# Minibinder variants against bacteriophage lambda head decoration protein D

The target was bacteriophage lambda head decoration protein D, from Hyphomicrobiales.

Target sequence: MVALTTPRIPPEKAGATSTAPVAAGVLIHGGAITVMEAGLAVPGKTAAGLIVLGIADATADNSGGANGALSVTTRRGTFAFQTLATDAVLPADIGKPCFLVDDQTVARTSAGNTRSEAGTVIDVDAQGVWVRLGF

Starting binder: DYEREFWREAARMRQRFDREAERRGQSKDDAGEVYGRWVARRARQDPDFRAFLHRNFRRDDAELDQ

Here is the predicted structure of the unmutated complex.
């Protein structure tokens, strides 16, 4: 049995960052929506089954490296992104999920489950679509 | 102006397509596809609308060029 029999004070993490190994051959620009795909970080893209990590704090250039040769630090939060003209996130979508198109673009629908969830729509204004990324 | 009218028209059309999809038992994704076709058709017919989309949205060029 591995259940606790006495109290503990677990370690606590402040803030909304995480670090992930970058996939082979991949460049992740600073500010890009960054996702986990099969245990490795890649830029946001149209695919099912991706988990959004946040935005990349700085450019992570693994374009010449093997899987995990370097890592990217990502930050969760609410940031502004672009949206598609043909599947636009509009103000009526505030409070609802939106879906990942690429490393800077979100859309209203999953397009028949071809897109992964990006986060929750917080606002839509002149700067773009504000999304609370990930978890 | 033209941009304000677009935003109002897009909201109306999106709501209409959502209601039609719901009535037919179709998904939000199906309504989104209908909305996308409406946007693309209008962009083909109206160069000013196409320019407006280029300024304000990421484009799926294949859909807008059809």
């Amino acid at each position: 049995m591995v259940a606790l029999t006495t109290p503990r004070i677990p370690p606590e993490k402040a803030g909304a960052t995480s670090t992930a190994p970058v996939a082979a051959g991949v460049l992740i620009h600073g500010g890009a929506i960054t996702v986990m795909e099969a245990g490795l970080a890649v830029p946001g893209k149209t695919a099912a089954g991706l988990i959004v990590l946040g935005i990349a704090d700085a450019t992570a250039d693994n374009s010449g490296g093997a899987n995990g040769a370097l890592s990217v630090t990502t930050r969760r939060g609410t940031f502004a992104f672009q949206t598609l003209a043909t599947d636009a996130v509009l103000p009526a979508d505030i409070g609802k999920p939106c879906f990942l198109v690429d490393d800077q673009t979100v859309a209203r629908t999953s397009a028949g489950n071809t897109r992964s969830e990006a986060g929750t729509v917080i606002d839509v204004d002149a700067q773009g679509v504000w999304v609370r990324l990930g978890f | 102006d033209y941009e304000r009218e677009f935003w109002r028209e897009a909201a109306r059309m999106r709501q209409r397509f959502d209601r039609e999809a719901e009535r037919r038992g179709q998904s939000k994704d199906d309504a989104g596809e209908v909305y996308g076709r409406w946007v693309a058709r209008r962009a083909r017919q109206d160069p000013d609308f196409r320019a407006f989309l280029h300024r304000n949205f990421r484009r799926d060029d294949a859909e807008l060029d059809q």

All structures and binding outcomes described here were computed, and none was measured.

## The binder loop and its neighbouring helices

The first variant made the mutation R58V in the starting design, which served as the initial reference. In the binder's loop, R58 formed backbone hydrogen bonds with target T83 and A85, made a salt bridge with D102, lay against Q104 and T105, and hydrogen-bonded to T105. The result was a large predicted loss. The variant could not be placed reliably on the target, though losing arginine's polar contacts may have mattered in this sequence background.

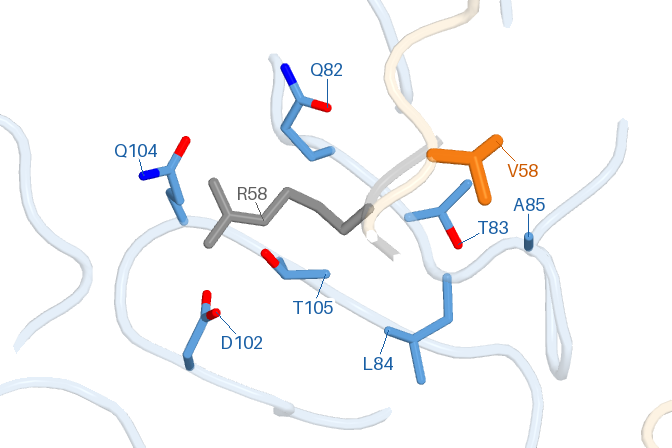
R58V laid onto the reference pose near target T83, A85, D102 and T105, with the old side chain gray, the new one orange and target residues blue. Here and below, any dashes link polar atoms that lie close in one sampled model; the text goes by what most predictions agree on, which may be fewer bonds.

K28F/R58H/L64N changed the same arginine along with binder K28, which sat near the positive charges of target K96 and R108, and L64, which grazed target T86. This combination was predicted to weaken binding greatly. No dependable complex emerged, and the effects of the three mutations could not be separated.

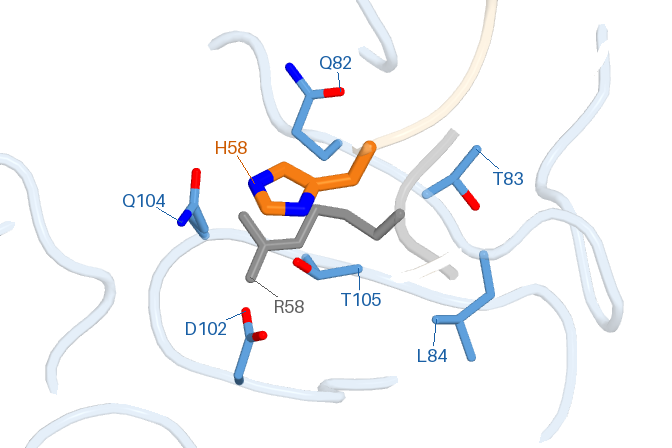
R58H beside target T83, D102, Q104 and T105.

Next came R14Y/G36L/D60S. Binder R14 made a salt bridge with target D93, hydrogen-bonded to the A88 backbone and rested against L90 and R108. Binder G36 shared a backbone hydrogen bond with target T86, while D60 had no steady partner. A large predicted loss followed, with the binding geometry unresolved. Either a ring at position 14 or added bulk at 36 could plausibly have disturbed the fit.

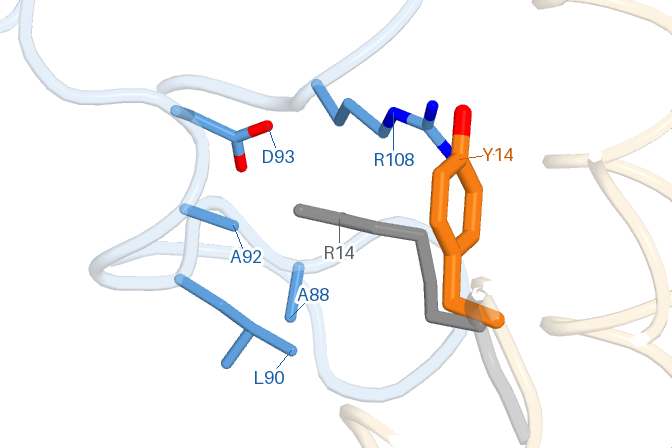
R14Y laid onto the reference pose near target A88, L90, D93 and R108.

Y35R/R58P/D60Y replaced binder Y35, which leaned on target T86, together with R58 and the unengaged D60. Predicted binding fell sharply, and the placement was uncertain. Proline lacks an amide hydrogen and might have disrupted the loop's backbone pairing, but it was not tested alone.

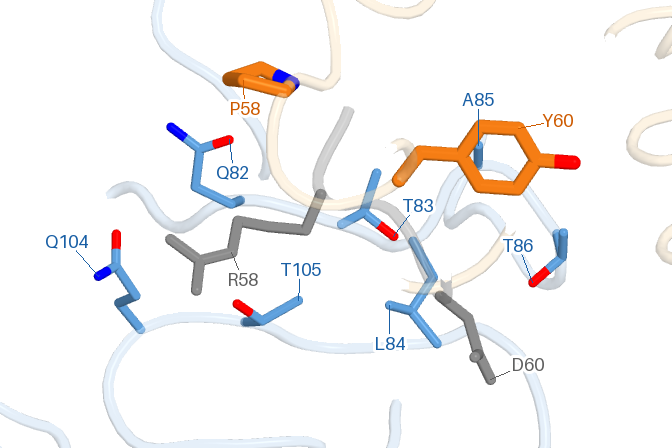
R58P and D60Y laid onto the reference pose near target T83, A85, T86 and T105.

## Contacts around target D93, R108, A85 and T86

R14K kept the positive charge of the binder residue that linked target D93 with the A88 backbone. The mutation was predicted to weaken binding greatly and gave no trustworthy complex. Charge alone was apparently insufficient, perhaps because lysine lacks the reach and the spread of hydrogen-bond donors that arginine offers.

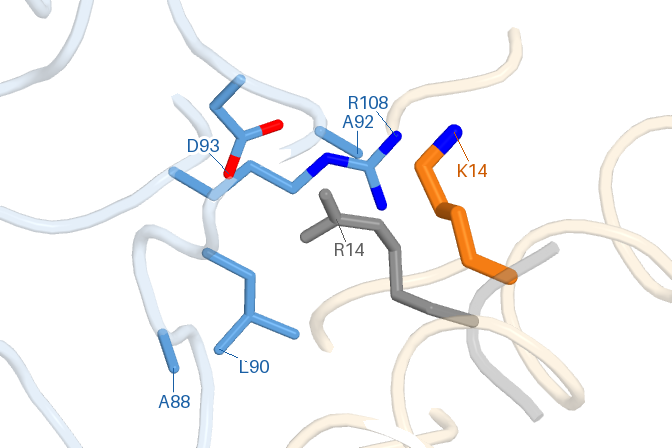
R14K laid onto the reference pose beside target A88, L90, D93 and R108.

G36A added a methyl group where the binder's second helix made its backbone hydrogen bond with target T86. The predicted loss was large. No reliable structure showed why, but backbones this close may leave room only for glycine, which would also fit the earlier variant containing G36L.

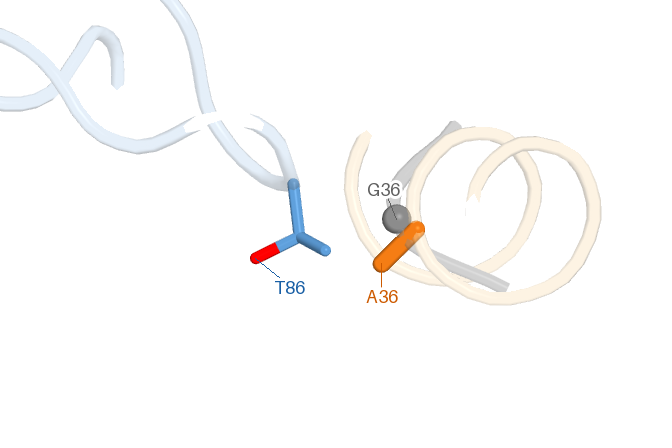
G36A next to target T86.

D18E lengthened the binder side chain that formed a salt bridge with target R108. It produced a large predicted loss, and the binder had no well-defined position. Since the charge was unchanged, the likely issue was the placement of the carboxylate or the extra flexibility of glutamate.

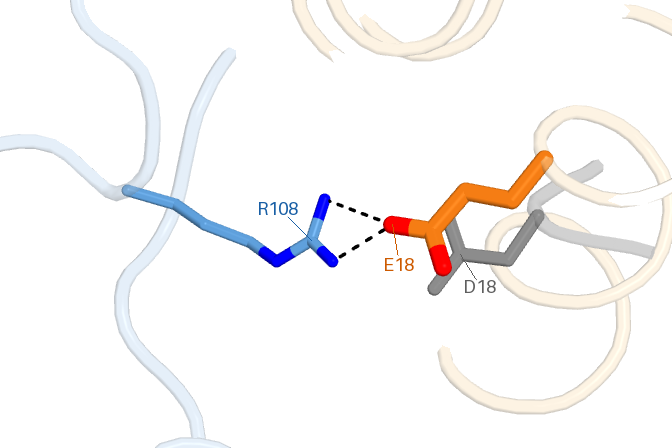
D18E next to target R108.

In the binder's third helix, L53F replaced a leucine that rested on target A85. Binding was predicted to be much weaker. The complex was too uncertain to inspect, although a rigid aromatic ring may have been too large for the space.

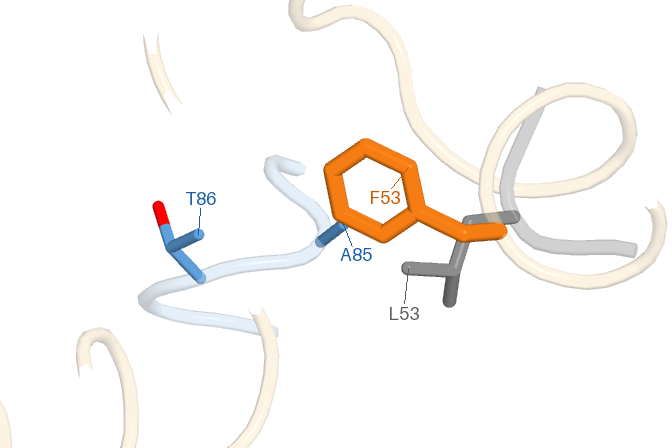
L53F laid onto the reference pose near target A85 and T86.

F57G removed the binder ring that covered target T83, L84, A85 and A88. This brought a large predicted loss and no credible docking arrangement. Glycine probably gave up the nonpolar packing while also making the loop more mobile.

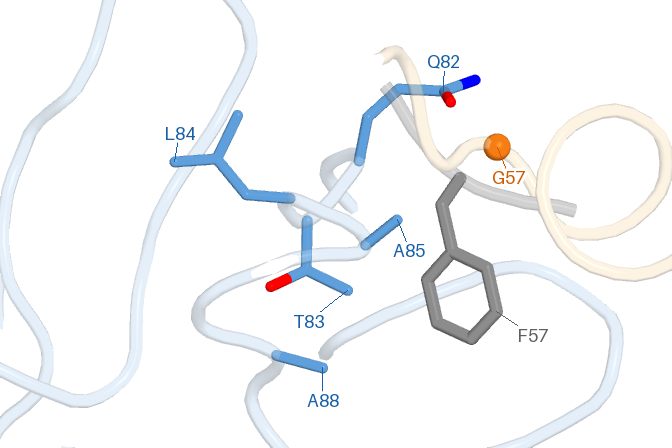
F57G laid onto the reference pose near target T83, L84, A85 and A88.

R14M put a long, uncharged side chain in place of the arginine bonded to target D93 and A88. The outcome was a clear predicted loss, though smaller than with lysine. M14 still lay against target L90 and R108, but the salt bridge and hydrogen bond were gone, and binder V39 lost contact with target A85. This suggested that packing supplied part of arginine's value and polar contacts added to it.

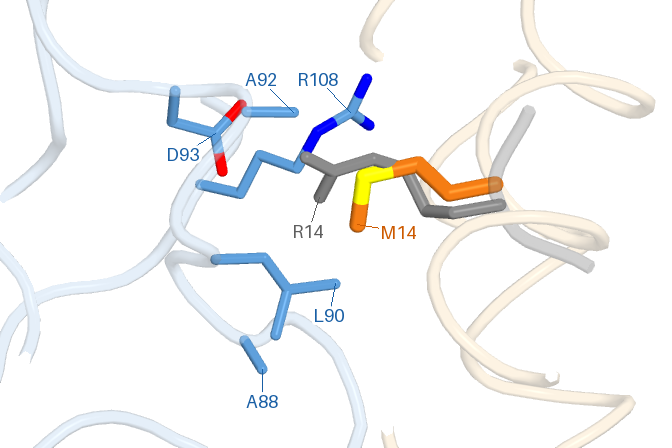
R14M among target A88, L90, D93 and R108.

## Position 58 and the binder's helical surfaces

R14S/K28E/R58V shortened the binder's partner for target D93, reversed the charge near target K96 and R108, and removed the arginine paired with target D102. Together these were predicted to weaken binding greatly, leaving no contacts that could be trusted. Given the other substitutions at position 14, R14S was a plausible contributor, and any effect of K28E remained hidden.

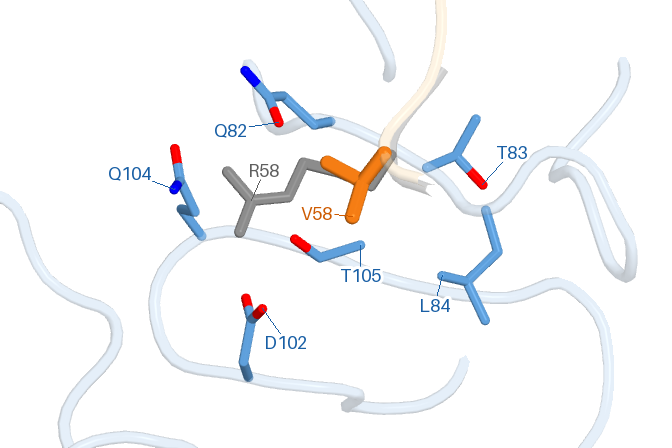
R58V beside target Q82, L84, D102 and T105.

Y2E/D48R/R58V, also made from the starting design, combined that loop mutation with changes to binder Y2 and D48, neither of which steadily touched the target. The result was a large predicted gain, and this variant became the reference. V58 kept the backbone hydrogen bonds with target T83 and A85 and nestled against Q82, L84 and T105. E2 and R48 made no steady target contact, while binder D29, Y35 and V39 lost packing against target S110, T86 and A85, respectively.

Valine favors an extended backbone, which may suit pairing beside the target strand at T83. Yet R58V alone had been a large predicted loss, so the difference lay with Y2E, D48R or both. The contacts did not explain this, although an effect on the binder's own fold was possible.

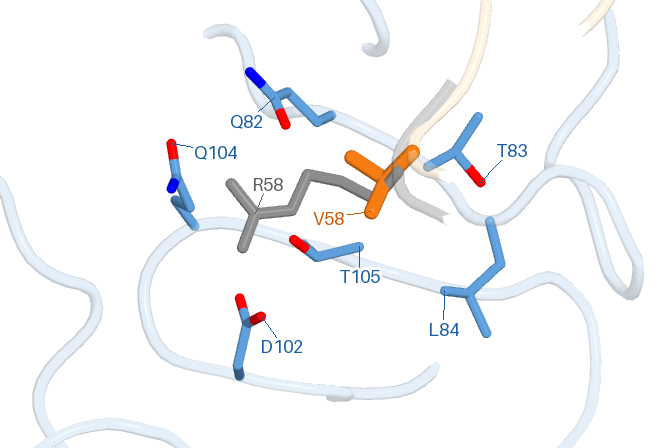
R58V with target Q82, T83, L84, D102 and T105.

K28S/F57Q/V58Y altered three binder residues: K28 against target R108, F57 over the patch from target T83 to L90, and V58 beside target Q82, L84 and T105. Predicted binding dropped steeply, with no settled placement. Losing the phenylalanine ring was a likely factor, as with F57G, but the other mutations could also have contributed.

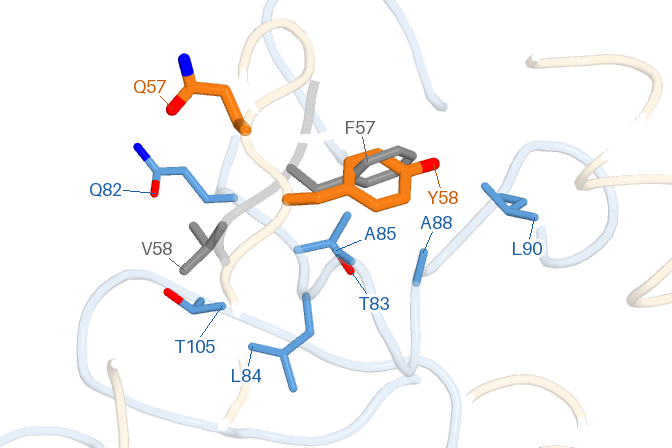
F57Q and V58Y laid onto the reference pose near target Q82, L84, A85, L90 and T105.

## The second helix and the target surface opposite

Y35I replaced a binder tyrosine that now only brushed target A85, T86, A88 and L90. It gave a large predicted loss and an unreliable complex. Such light contacts did not account for the size of the effect. Tyrosine may have supported the binder's fold, or beta-branched isoleucine may have suited the helix poorly.

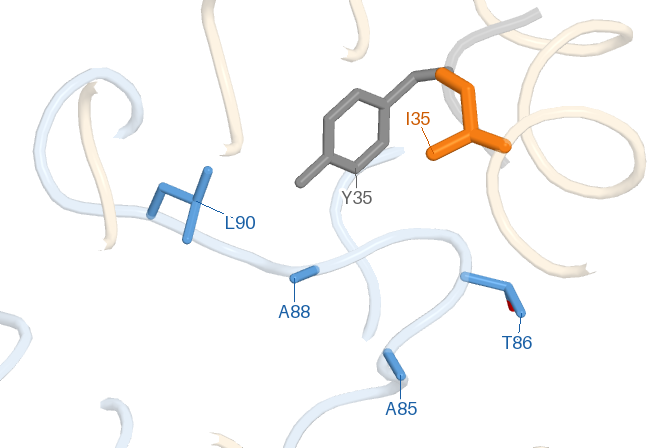
Y35I near target A85, T86, A88 and L90.

K28R exchanged the binder lysine lying against target R108 for another positive residue. The mutation was predicted to strengthen binding and was carried into the reference. R28 made a salt bridge with target D93, hydrogen-bonded to the backbones of P97 and R108, and lay along K96 and R108. Its longer reach and flat guanidinium group probably supplied enough polar contact to outweigh the nearby like charge. Elsewhere, binder D60 gained contacts with target L84 and T86, while binder E63 let go of T86 and binder D29 lost its packing against A111.

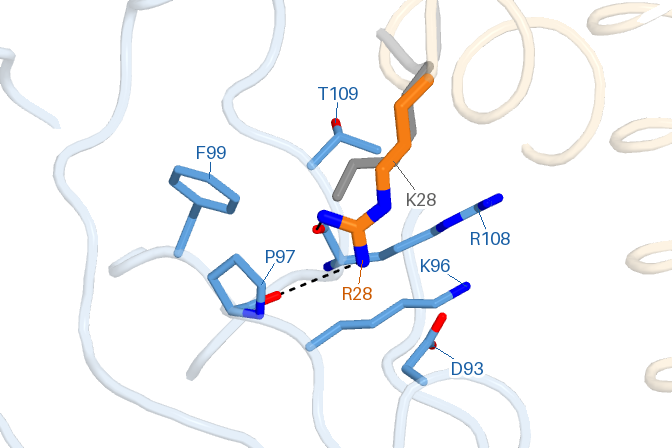
K28R among target D93, K96, P97 and R108.

## Target loops at S110 and A85

R14H/D29Q/V58N changed binder R14 at target D93 and A88, binder V58 beside the target strand, and binder D29, which hydrogen-bonded to the target S110 side chain and the backbones of S110 and G112. A large predicted loss resulted. H14 kept the A88 bond and its packing, but met D93 through a hydrogen bond in place of the salt bridge. Q29 bonded to S110 without the backbone contacts. N58 bonded to T83 and T105 but lost the A85 bond and most of valine's packing. Binder R28 and D60 also shed contacts, although L64 came to rest on target T86. The damage appeared to be spread across the interface and could not be assigned to one mutation.

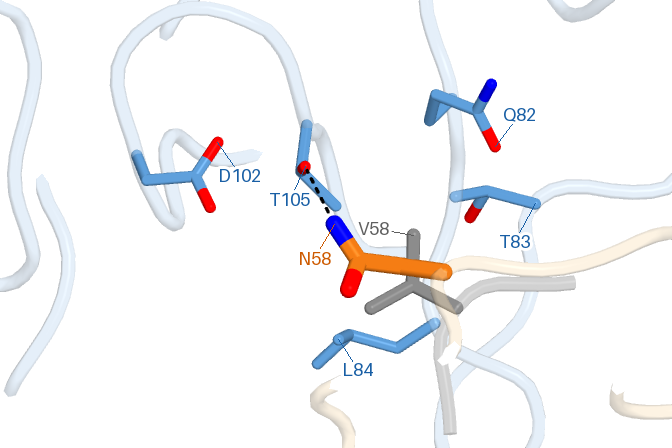
V58N beside target Q82, T83, L84 and T105.

R59V replaced a binder loop arginine that only skimmed target A85. This was a predicted gain, and the mutation was kept. V59 touched A85 just as lightly. Binder E63 regained its hydrogen bond and packing with target T86, while R28 lost its bond to target P97, and D60 lost its contacts with target L84 and the T86 backbone. These exchanges offered no clear explanation, though valine may have favored a useful loop shape.

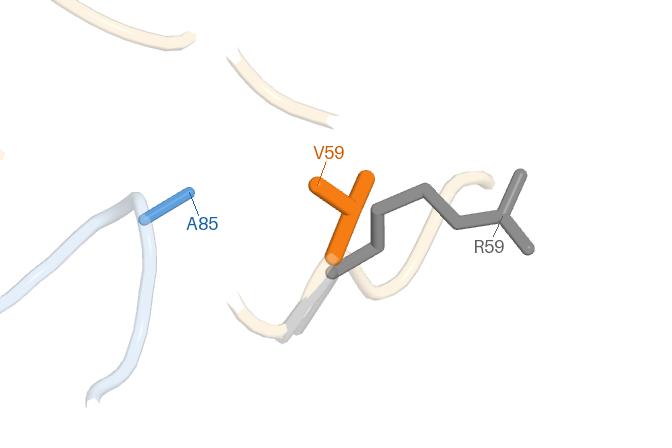
R59V next to target A85.

## The whole interface

The best design overall carried Y2E/K28R/D48R/R58V/R59V. It showed a large predicted gain over the start, and its interface was modelled with confidence.

Final binder: DEEREFWREAARMRQRFDREAERRGQSRDDAGEVYGRWVARRARQDPRFRAFLHRNFVVDDAELDQ

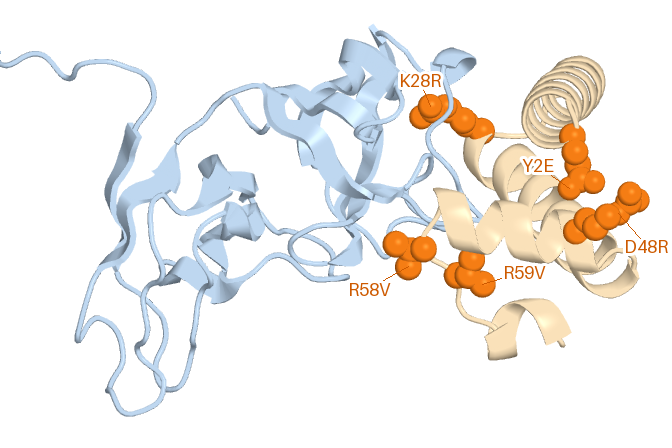
The final complex, with the target pale blue, the binder pale orange and the side chains that differ from the start as orange spheres.

Around target D93 and R108, the predictions favored arginine at binder positions 14 and 28, each combining a salt bridge, backbone hydrogen bonding and packing. Lysine was a poorer choice at both. Aspartate was preferred to glutamate at position 18, opposite target R108. Another aspartate at 29 held the target loop at S110 and G112, although it was never changed alone.

Along the target stretch from Q82 to L90, the models favored phenylalanine at binder position 57, leucine at 53 and a backbone at 58 able to pair with target T83 and A85. Valine served well at 58 only in designs carrying Y2E/D48R, and it was also preferred to arginine at 59. Binder V39 and E63 completed the contact with target T86.

The predictions argued against enlarging binder G36 or L53, stripping the ring from F57, exchanging Y35 for isoleucine, or assuming that a side chain of the same charge would preserve a polar contact.